# Mutating a minibinder against a cupin domain protein

The target was an (S)-ureidoglycine aminohydrolase cupin domain-containing protein from Actinomycetota.

Target sequence: MRAFSVRDAVLEADELDPAQIVSGTPAVSVLELGEGRGIWEITPGVVTDVEHDEIFVVLSGRATIEVEGGPAIEVGPGDVCLLDAGARTTWTVHETLRKVYQAH

Starting binder sequence: REEKRRILEALRRMLEESGEFSEEEIEDILEAVEENDEDNTIFVFDNGKVFAIIVILNGVVYLLIRKKERQQ

This is the structural model for those sequences.
Amino acid sequence: MRAFSVRDAVLEADELDPAQIVSGTPAVSVLELGEGRGIWEITPGVVTDVEHDEIFVVLSGRATIEVEGGPAIEVGPGDVCLLDAGARTTWTVHETLRKVYQAH
Amino acid sequence: REEKRRILEALRRMLEESGEFSEEEIEDILEAVEENDEDNTIFVFDNGKVFAIIVILNGVVYLLIRKKERQQ
């Protein structure tokens, strides 16, 4: 069994496609835990994405997630979120957000 | 402390109710969580049949389980 600090787990910088950046200089970091699971972090900015089936728990930070054709939601520490494959999202990251995720 | 005791009790119930873990596996998981001194931690457990992520965040326990698919 492995244990990781919510705050201090070491993540590796991941490339963010410049076409996904709407505003700011957001940067993504990831620690892969295998089998579509990991810890993911993004710094402030506005980005778009096309999602996969995923559940995640917000560990720290704050963002607004807008799903195309759906509502915008605010997320913060302790919130549990579900993303459906093919959903087009816009993330407005207010405070560096770290999440643990399980993608399918 | 008392918060950790509540966390361990809640985690035991969640693991038991899932039906995916043996009593020995539950005790091993609870021991590892009890021995950890950090308040906000993610534990990863994989026994070949299930993948489990246990998140302890500000006194709240989250359990993410994914059962391994049987080979055809």

Every structure described here, and every gain, loss or lack of change, was computed rather than measured.

## D46E

Binder D46, in strand 1, had no lasting contact with the target. Even so, lengthening it to glutamate was predicted to make binding far worse, and no reliable bound structure emerged. The contacts did not explain this, and the starting design remained the parent sequence.

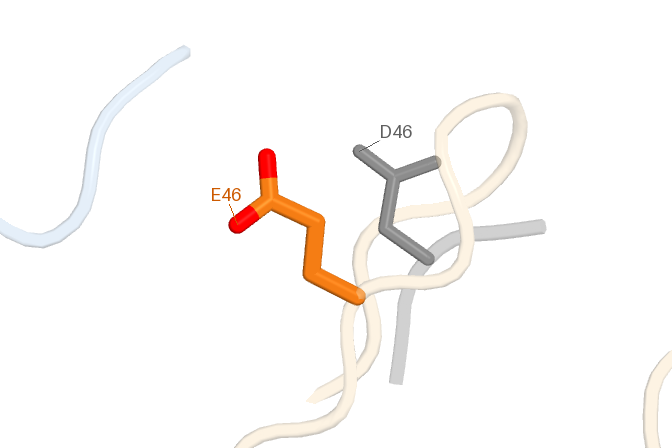
D46E, with the old side chain gray and the new one orange; target residues, blue in close-ups, are too distant to appear here. In every panel, a dashed line is a polar contact in that particular model; the text follows the consensus of the predictions, so the two can differ.

## F43D+L57V

Binder F43 in strand 1 rested against target M1 and A3, and L57 in strand 2 against target V6 and L59. Mutating both was computed to be highly unfavorable, leaving the binding mode uncertain. Adding charge at one nonpolar contact and shortening another probably cost hydrophobic packing, though either could have dominated.

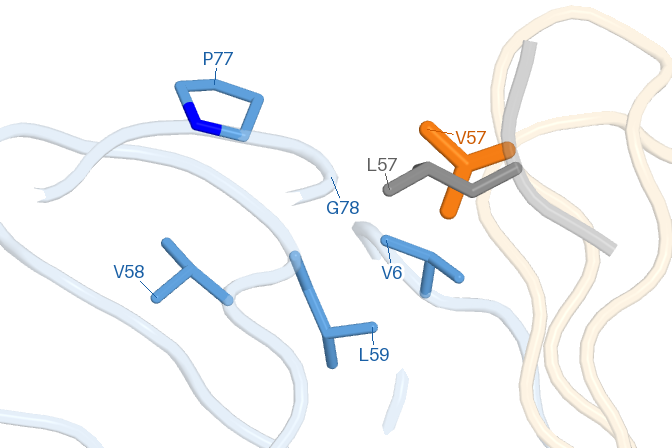
L57V, superimposed on the parent's pose, with target V6, L59 and P77.

## D37E

Binder D37 sat in a loop and made no consistent target contact. The glutamate candidate was predicted to bind about as well as the parent sequence and was not kept. E37 also stayed clear of the target, presumably making its extra length irrelevant.

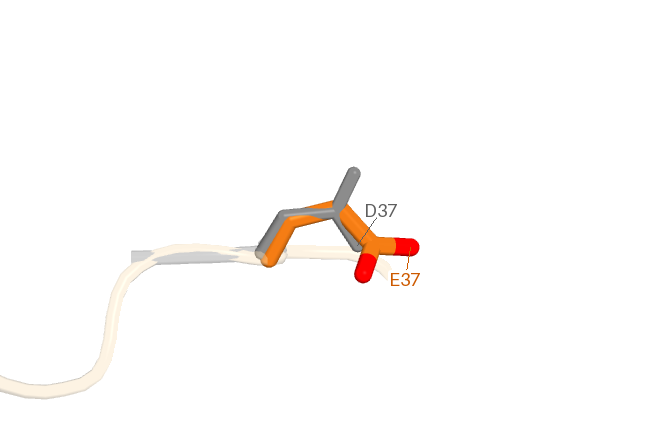
D37E, with no target residue near enough to show.

## R66L

In strand 3, binder R66 hydrogen-bonded to the backbone of target E35 and A103 and touched Q102 and H104, while lying near the target's like-charged R37. Leucine was expected to reduce affinity sharply. The candidate could not be placed with confidence, plausibly because a hydrocarbon side chain cannot donate hydrogen bonds.

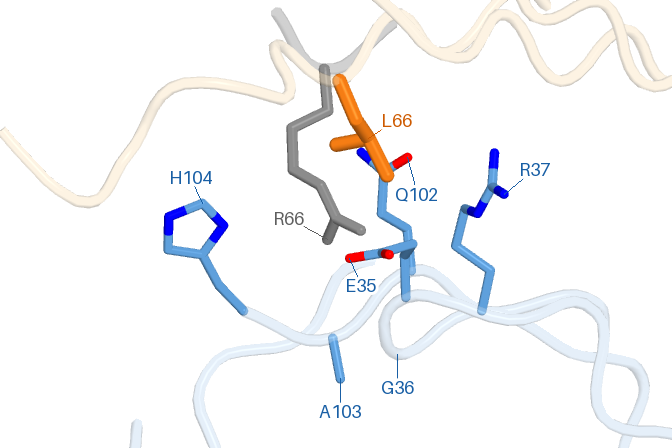
R66L, overlaid on the parent's pose, with target E35, R37, Q102, A103 and H104.

## E25D

This mutation shortened binder E25, a helix 2 residue without a regular target partner. It was computed to be neutral and was not adopted. D25 likewise found no partner, and a new contact between binder A32 and target M1 brought no evident benefit.

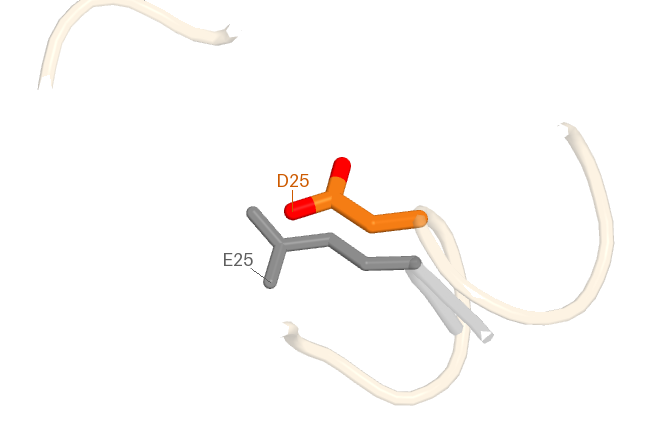
E25D, with no target residue in drawing range.

## N40Q

Binder loop residue N40 lay against target V6, and their backbones shared a hydrogen bond. With glutamine here, the candidate was predicted to bind much worse and gave no dependable complex. Glutamine has the same backbone groups, so its longer side chain may have disturbed the loop geometry that positioned them.

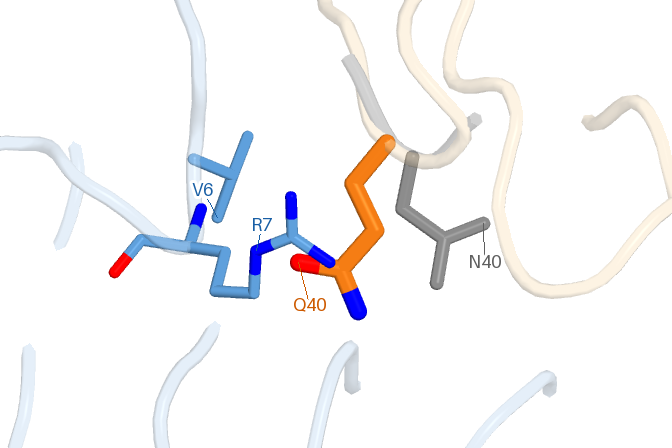
N40Q beside target V6 and R7.

## V44E+F51Y+L64M

Binder V44 in strand 1 paired with the backbone of target R2 and touched F4. Binder F51 in strand 2 met target R37, and binder L64 in strand 3 met target I55. Together the mutations were expected to enhance affinity, and this candidate became the parent sequence.

E44 kept the backbone bond, formed salt bridges with target R2 and R37, and pressed against L33 and R37. Y51 contacted target E35 as well as R37, while M64 reached target V57 and V100. Binder R66 lost its contact with target Q102. Placing an acid by two arginines was a likely benefit, although no mutation was tested alone.

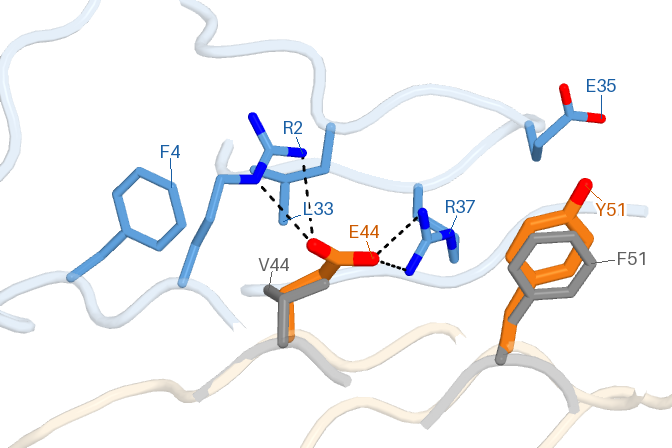
V44E and F51Y among target R2, F4, L33, E35 and R37.

## A32E+E44Q

Binder A32 in helix 2 only grazed target M1, whereas binder E44 held the salt bridges to target R2 and R37. The pair of mutations was computed to be strongly unfavorable, with no trustworthy binding geometry. Neutral glutamine cannot form salt bridges, a plausible cause, but the new charge near target M1 may also have hurt.

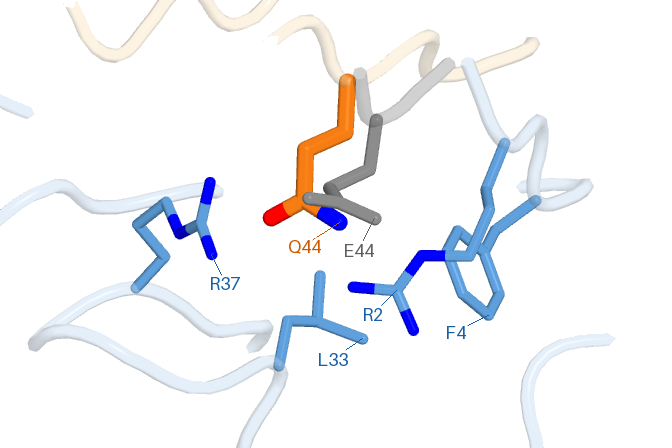
E44Q with target R2, F4, L33 and R37.

## Y62T+I65T

In binder strand 3, Y62 covered target V57, G78 and V80 and hydrogen-bonded to the G78 backbone, while I65 brushed target Q102. The double threonine candidate was predicted to bind worse.

T62 reached only target V57, and binder M64 lost target V100. T65 gained a backbone hydrogen bond to target Q102, and binder V55, L57 and R66 picked up target V57, P77 and Q102, respectively. These additions apparently could not replace the tyrosine's broad ring and hydroxyl.

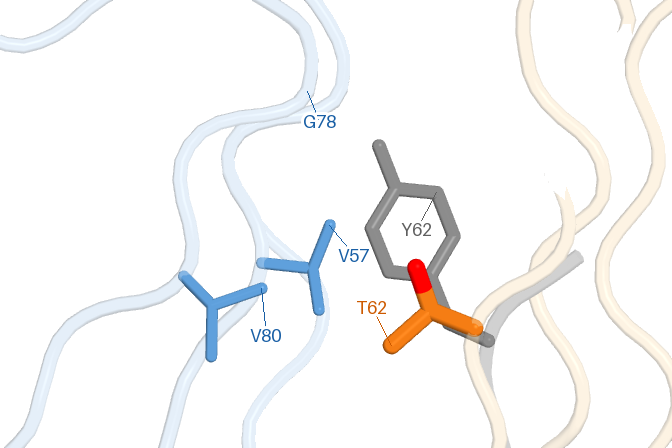
Y62T facing target V57, G78 and V80.

## T41E+E44Q+L57E

Binder T41 in strand 1 lightly touched target A3, F4 and V6; E44 bridged the target arginines; and L57 leaned on target V6 and L59. A large reduction in affinity was expected from this combination, and its placement was unresolved. Removing a well-paired charge while adding acids beside nonpolar residues offered a likely explanation.

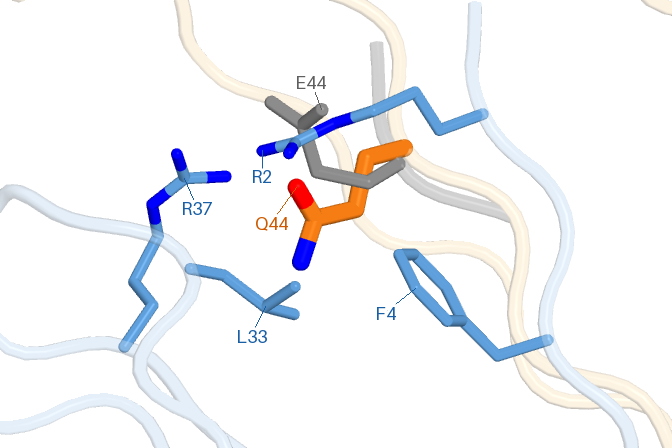
E44Q, laid over the parent's pose, with target R2, F4, L33 and R37.

## E44D+I56K+I65Q

Besides shortening the salt-bridging binder E44, this candidate replaced I56 in strand 2 and I65, which skimmed target V6 and Q102, respectively. It was computed to be unfavorable. D44 retained its bonds to target R2 but lost R37 and L33, suggesting that aspartate was too short to span the site. Binder K56 had no stable contact and Q65 stayed marginal at target Q102, though both could have contributed.

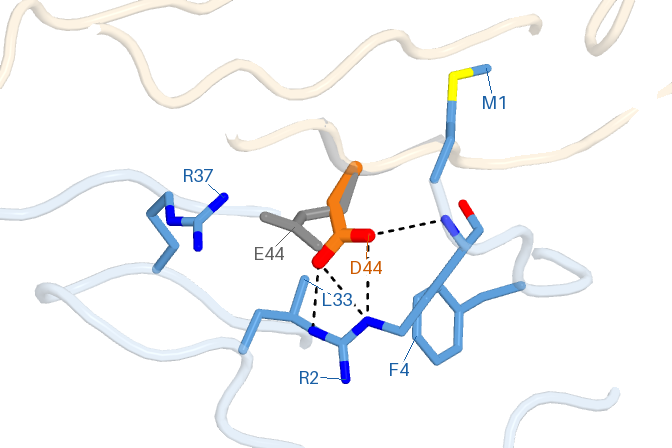
E44D near target R2, L33 and R37.

## E44N+V55M

Binder E44 engaged target R2 and R37, while V55 in strand 2 had only glancing contact with target L59 and V100. Predicted binding was far worse after these mutations, and no convincing complex formed. Asparagine gave up both charge and reach, and methionine may have crowded the interface.

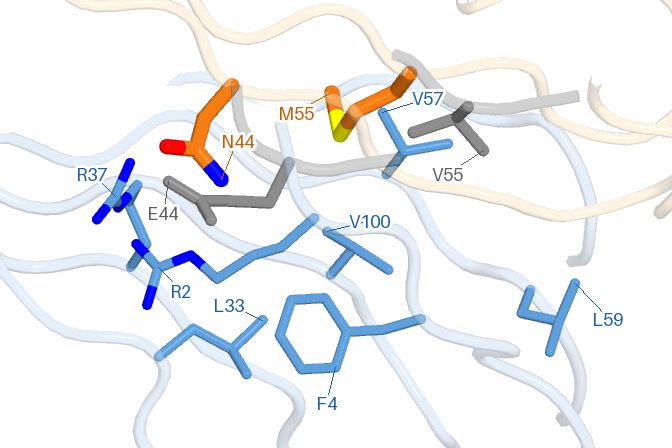
E44N and V55M with target R2, R37, L59 and V100.

## R66K

Binder R66 hydrogen-bonded to the backbone of target E35 and A103 and lay against E35 and H104, still close to target R37. Lysine was predicted to bind better and entered the parent sequence.

K66 preserved both hydrogen bonds and contacted target Q102, without the close approach to R37. Binder M64 shifted from target V57 and V100 to Y101 and Q102, and binder I42 lost target V100. Unlike leucine, lysine remained a donor, and its smaller charged group probably eased repulsion.

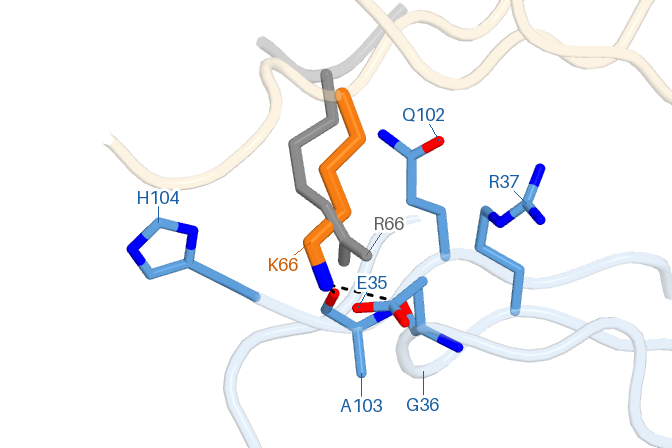
R66K among target E35, R37, Q102, A103 and H104.

## Y51I+L57E+I65Q

Binder Y51 contacted target E35 and R37, binder L57 contacted target V6 and L59, and binder I65 now made a backbone hydrogen bond to target Q102. Replacing all three was expected to reduce affinity greatly. The bound arrangement was uncertain, but putting an acid on leucine's hydrophobic patch was one plausible penalty.

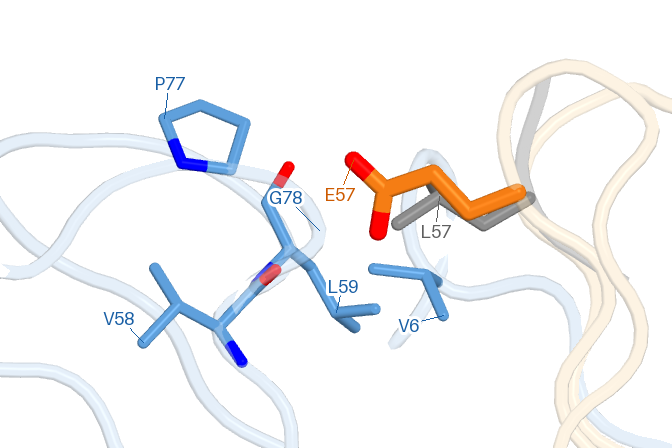
L57E beside target V6, L59 and P77.

## T41S+L57W+M64K

Binder T41 sat loosely by target A3, F4 and V6, while L57 met target V6 and L59, and M64 met target Y101 and Q102. The candidate was computed to be very unfavorable and lacked a well-defined docking position. Tryptophan may have been too bulky, or lysine costly to bury; neither could be separated from the serine's effect.

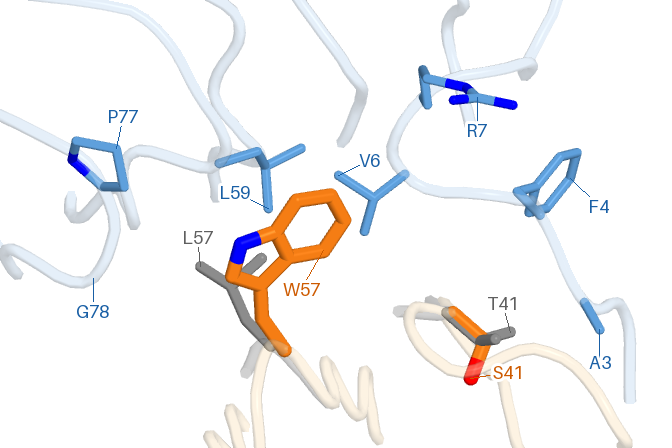
L57W and T41S, superimposed on the parent's pose, with target A3, F4, V6 and L59.

## E44Q+Y51F

These mutations removed the charge of binder E44, paired with target R2 and R37, and the hydroxyl of binder Y51, beside target E35 and R37. The candidate was predicted to bind far worse.

F51 kept the tyrosine's contacts. Q44 hydrogen-bonded to target R2 and the L33 backbone but made no salt bridges, pointing to lost charge as the likelier cause. Binder L57 and M64 also lost target V6 and Y101, respectively.

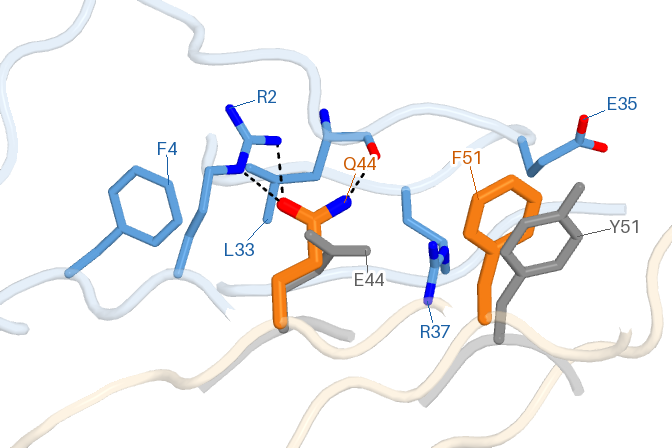
E44Q and Y51F with target R2, L33, E35 and R37.

## F45V+A52S+M64R

Binder F45 in strand 1 rested on target M1, A52 in strand 2 just reached target R37, and M64 adjoined target Y101 and Q102. This set was expected to reduce affinity steeply, and no reliable contacts could be assigned. Losing the aromatic ring or introducing charge at position 64 could each have been responsible.

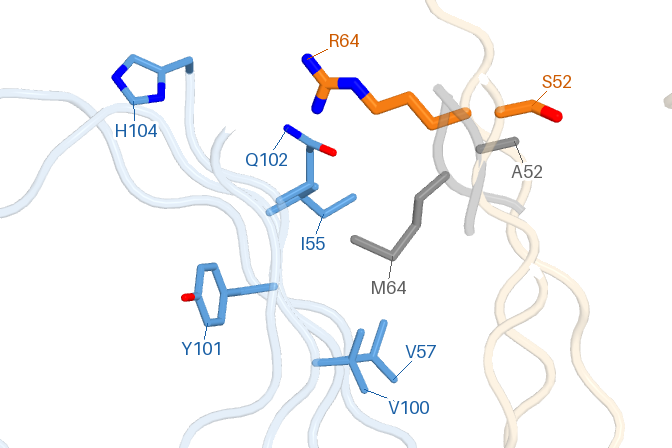
M64R and A52S with target V57, V100, Y101 and Q102.

## T41V+D46E

In binder strand 1, T41 made faint contact with target A3, F4 and V6, and D46 had no persistent partner. The combination was computed to be favorable and became the parent sequence.

Neither position changed its contacts. Binder M64 regained target V100, and binder E38 no longer sat near the like-charged target D8. Valine may have suited the strand and its nonpolar neighbors. D46E alone had been very unfavorable, but in a different parent, so valine's role remained an inference.

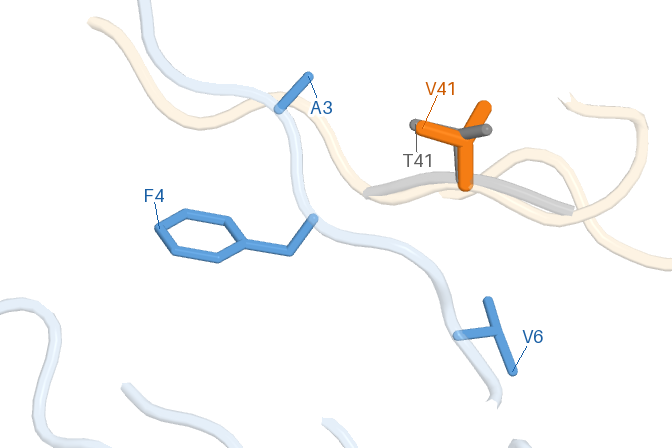
T41V beside target A3, F4 and V6.

## E38D+M64F+I65A

Binder loop residue E38 grazed target S5, M64 lay along target V100, Y101 and Q102, and I65 made a backbone hydrogen bond to target Q102. Much worse binding was predicted for this candidate.

D38 stayed marginal, F64 switched to target I55 and V57, and A65 lost the hydrogen bond. Although binder V55 gained target V57, the changes probably loosened strand 3 from the target's V100–Q102 stretch.

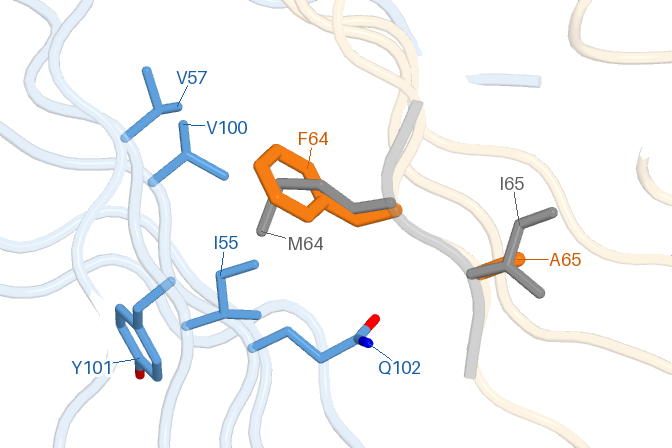
M64F and I65A with target I55, V57, V100, Y101 and Q102.

## T41V+V44E+D46E+F51Y+L64M+R66K

The best design carried these six mutations. It was predicted to bind far better than the start, with a confidently modelled interface.

Final sequence: REEKRRILEALRRMLEESGEFSEEEIEDILEAVEENDEDNVIFEFENGKVYAIIVILNGVVYLMIKKKERQQ

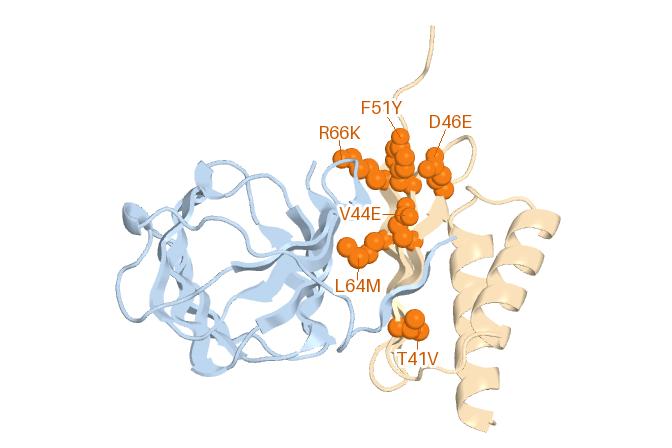
The whole final complex, with the target pale blue, the binder pale orange and side chains that differ from the start as orange spheres.

For this target, the predictions favored backbone pairing of binder N40, I42 and E44 with target V6, F4 and R2. Nonpolar side chains surrounded that pairing: binder I29, A32, F43 and F45 around target M1, binder I42 and L57 on target V6 and L59, and binder I53 by target R37 and V100. Aromatic rings suited binder 51, against target E35 and R37, and binder 62, where tyrosine also bonded to the target G78 backbone. The preferred combination included valine at binder 41 and flexible methionine at 64, next to the backbone bond from I65 to target Q102.

The favored charges were glutamate at binder 44, long enough to reach both target R2 and R37, and lysine at 66, donating hydrogen bonds to the target backbone. Single mutations argued against glutamine at binder 40 and leucine at 66. With less certainty, because the mutations came in groups, the predictions also disfavored a shorter acid or an amide at 44, charge at 43, 57 or 64, resizing L57, and shrinking the interface aromatics.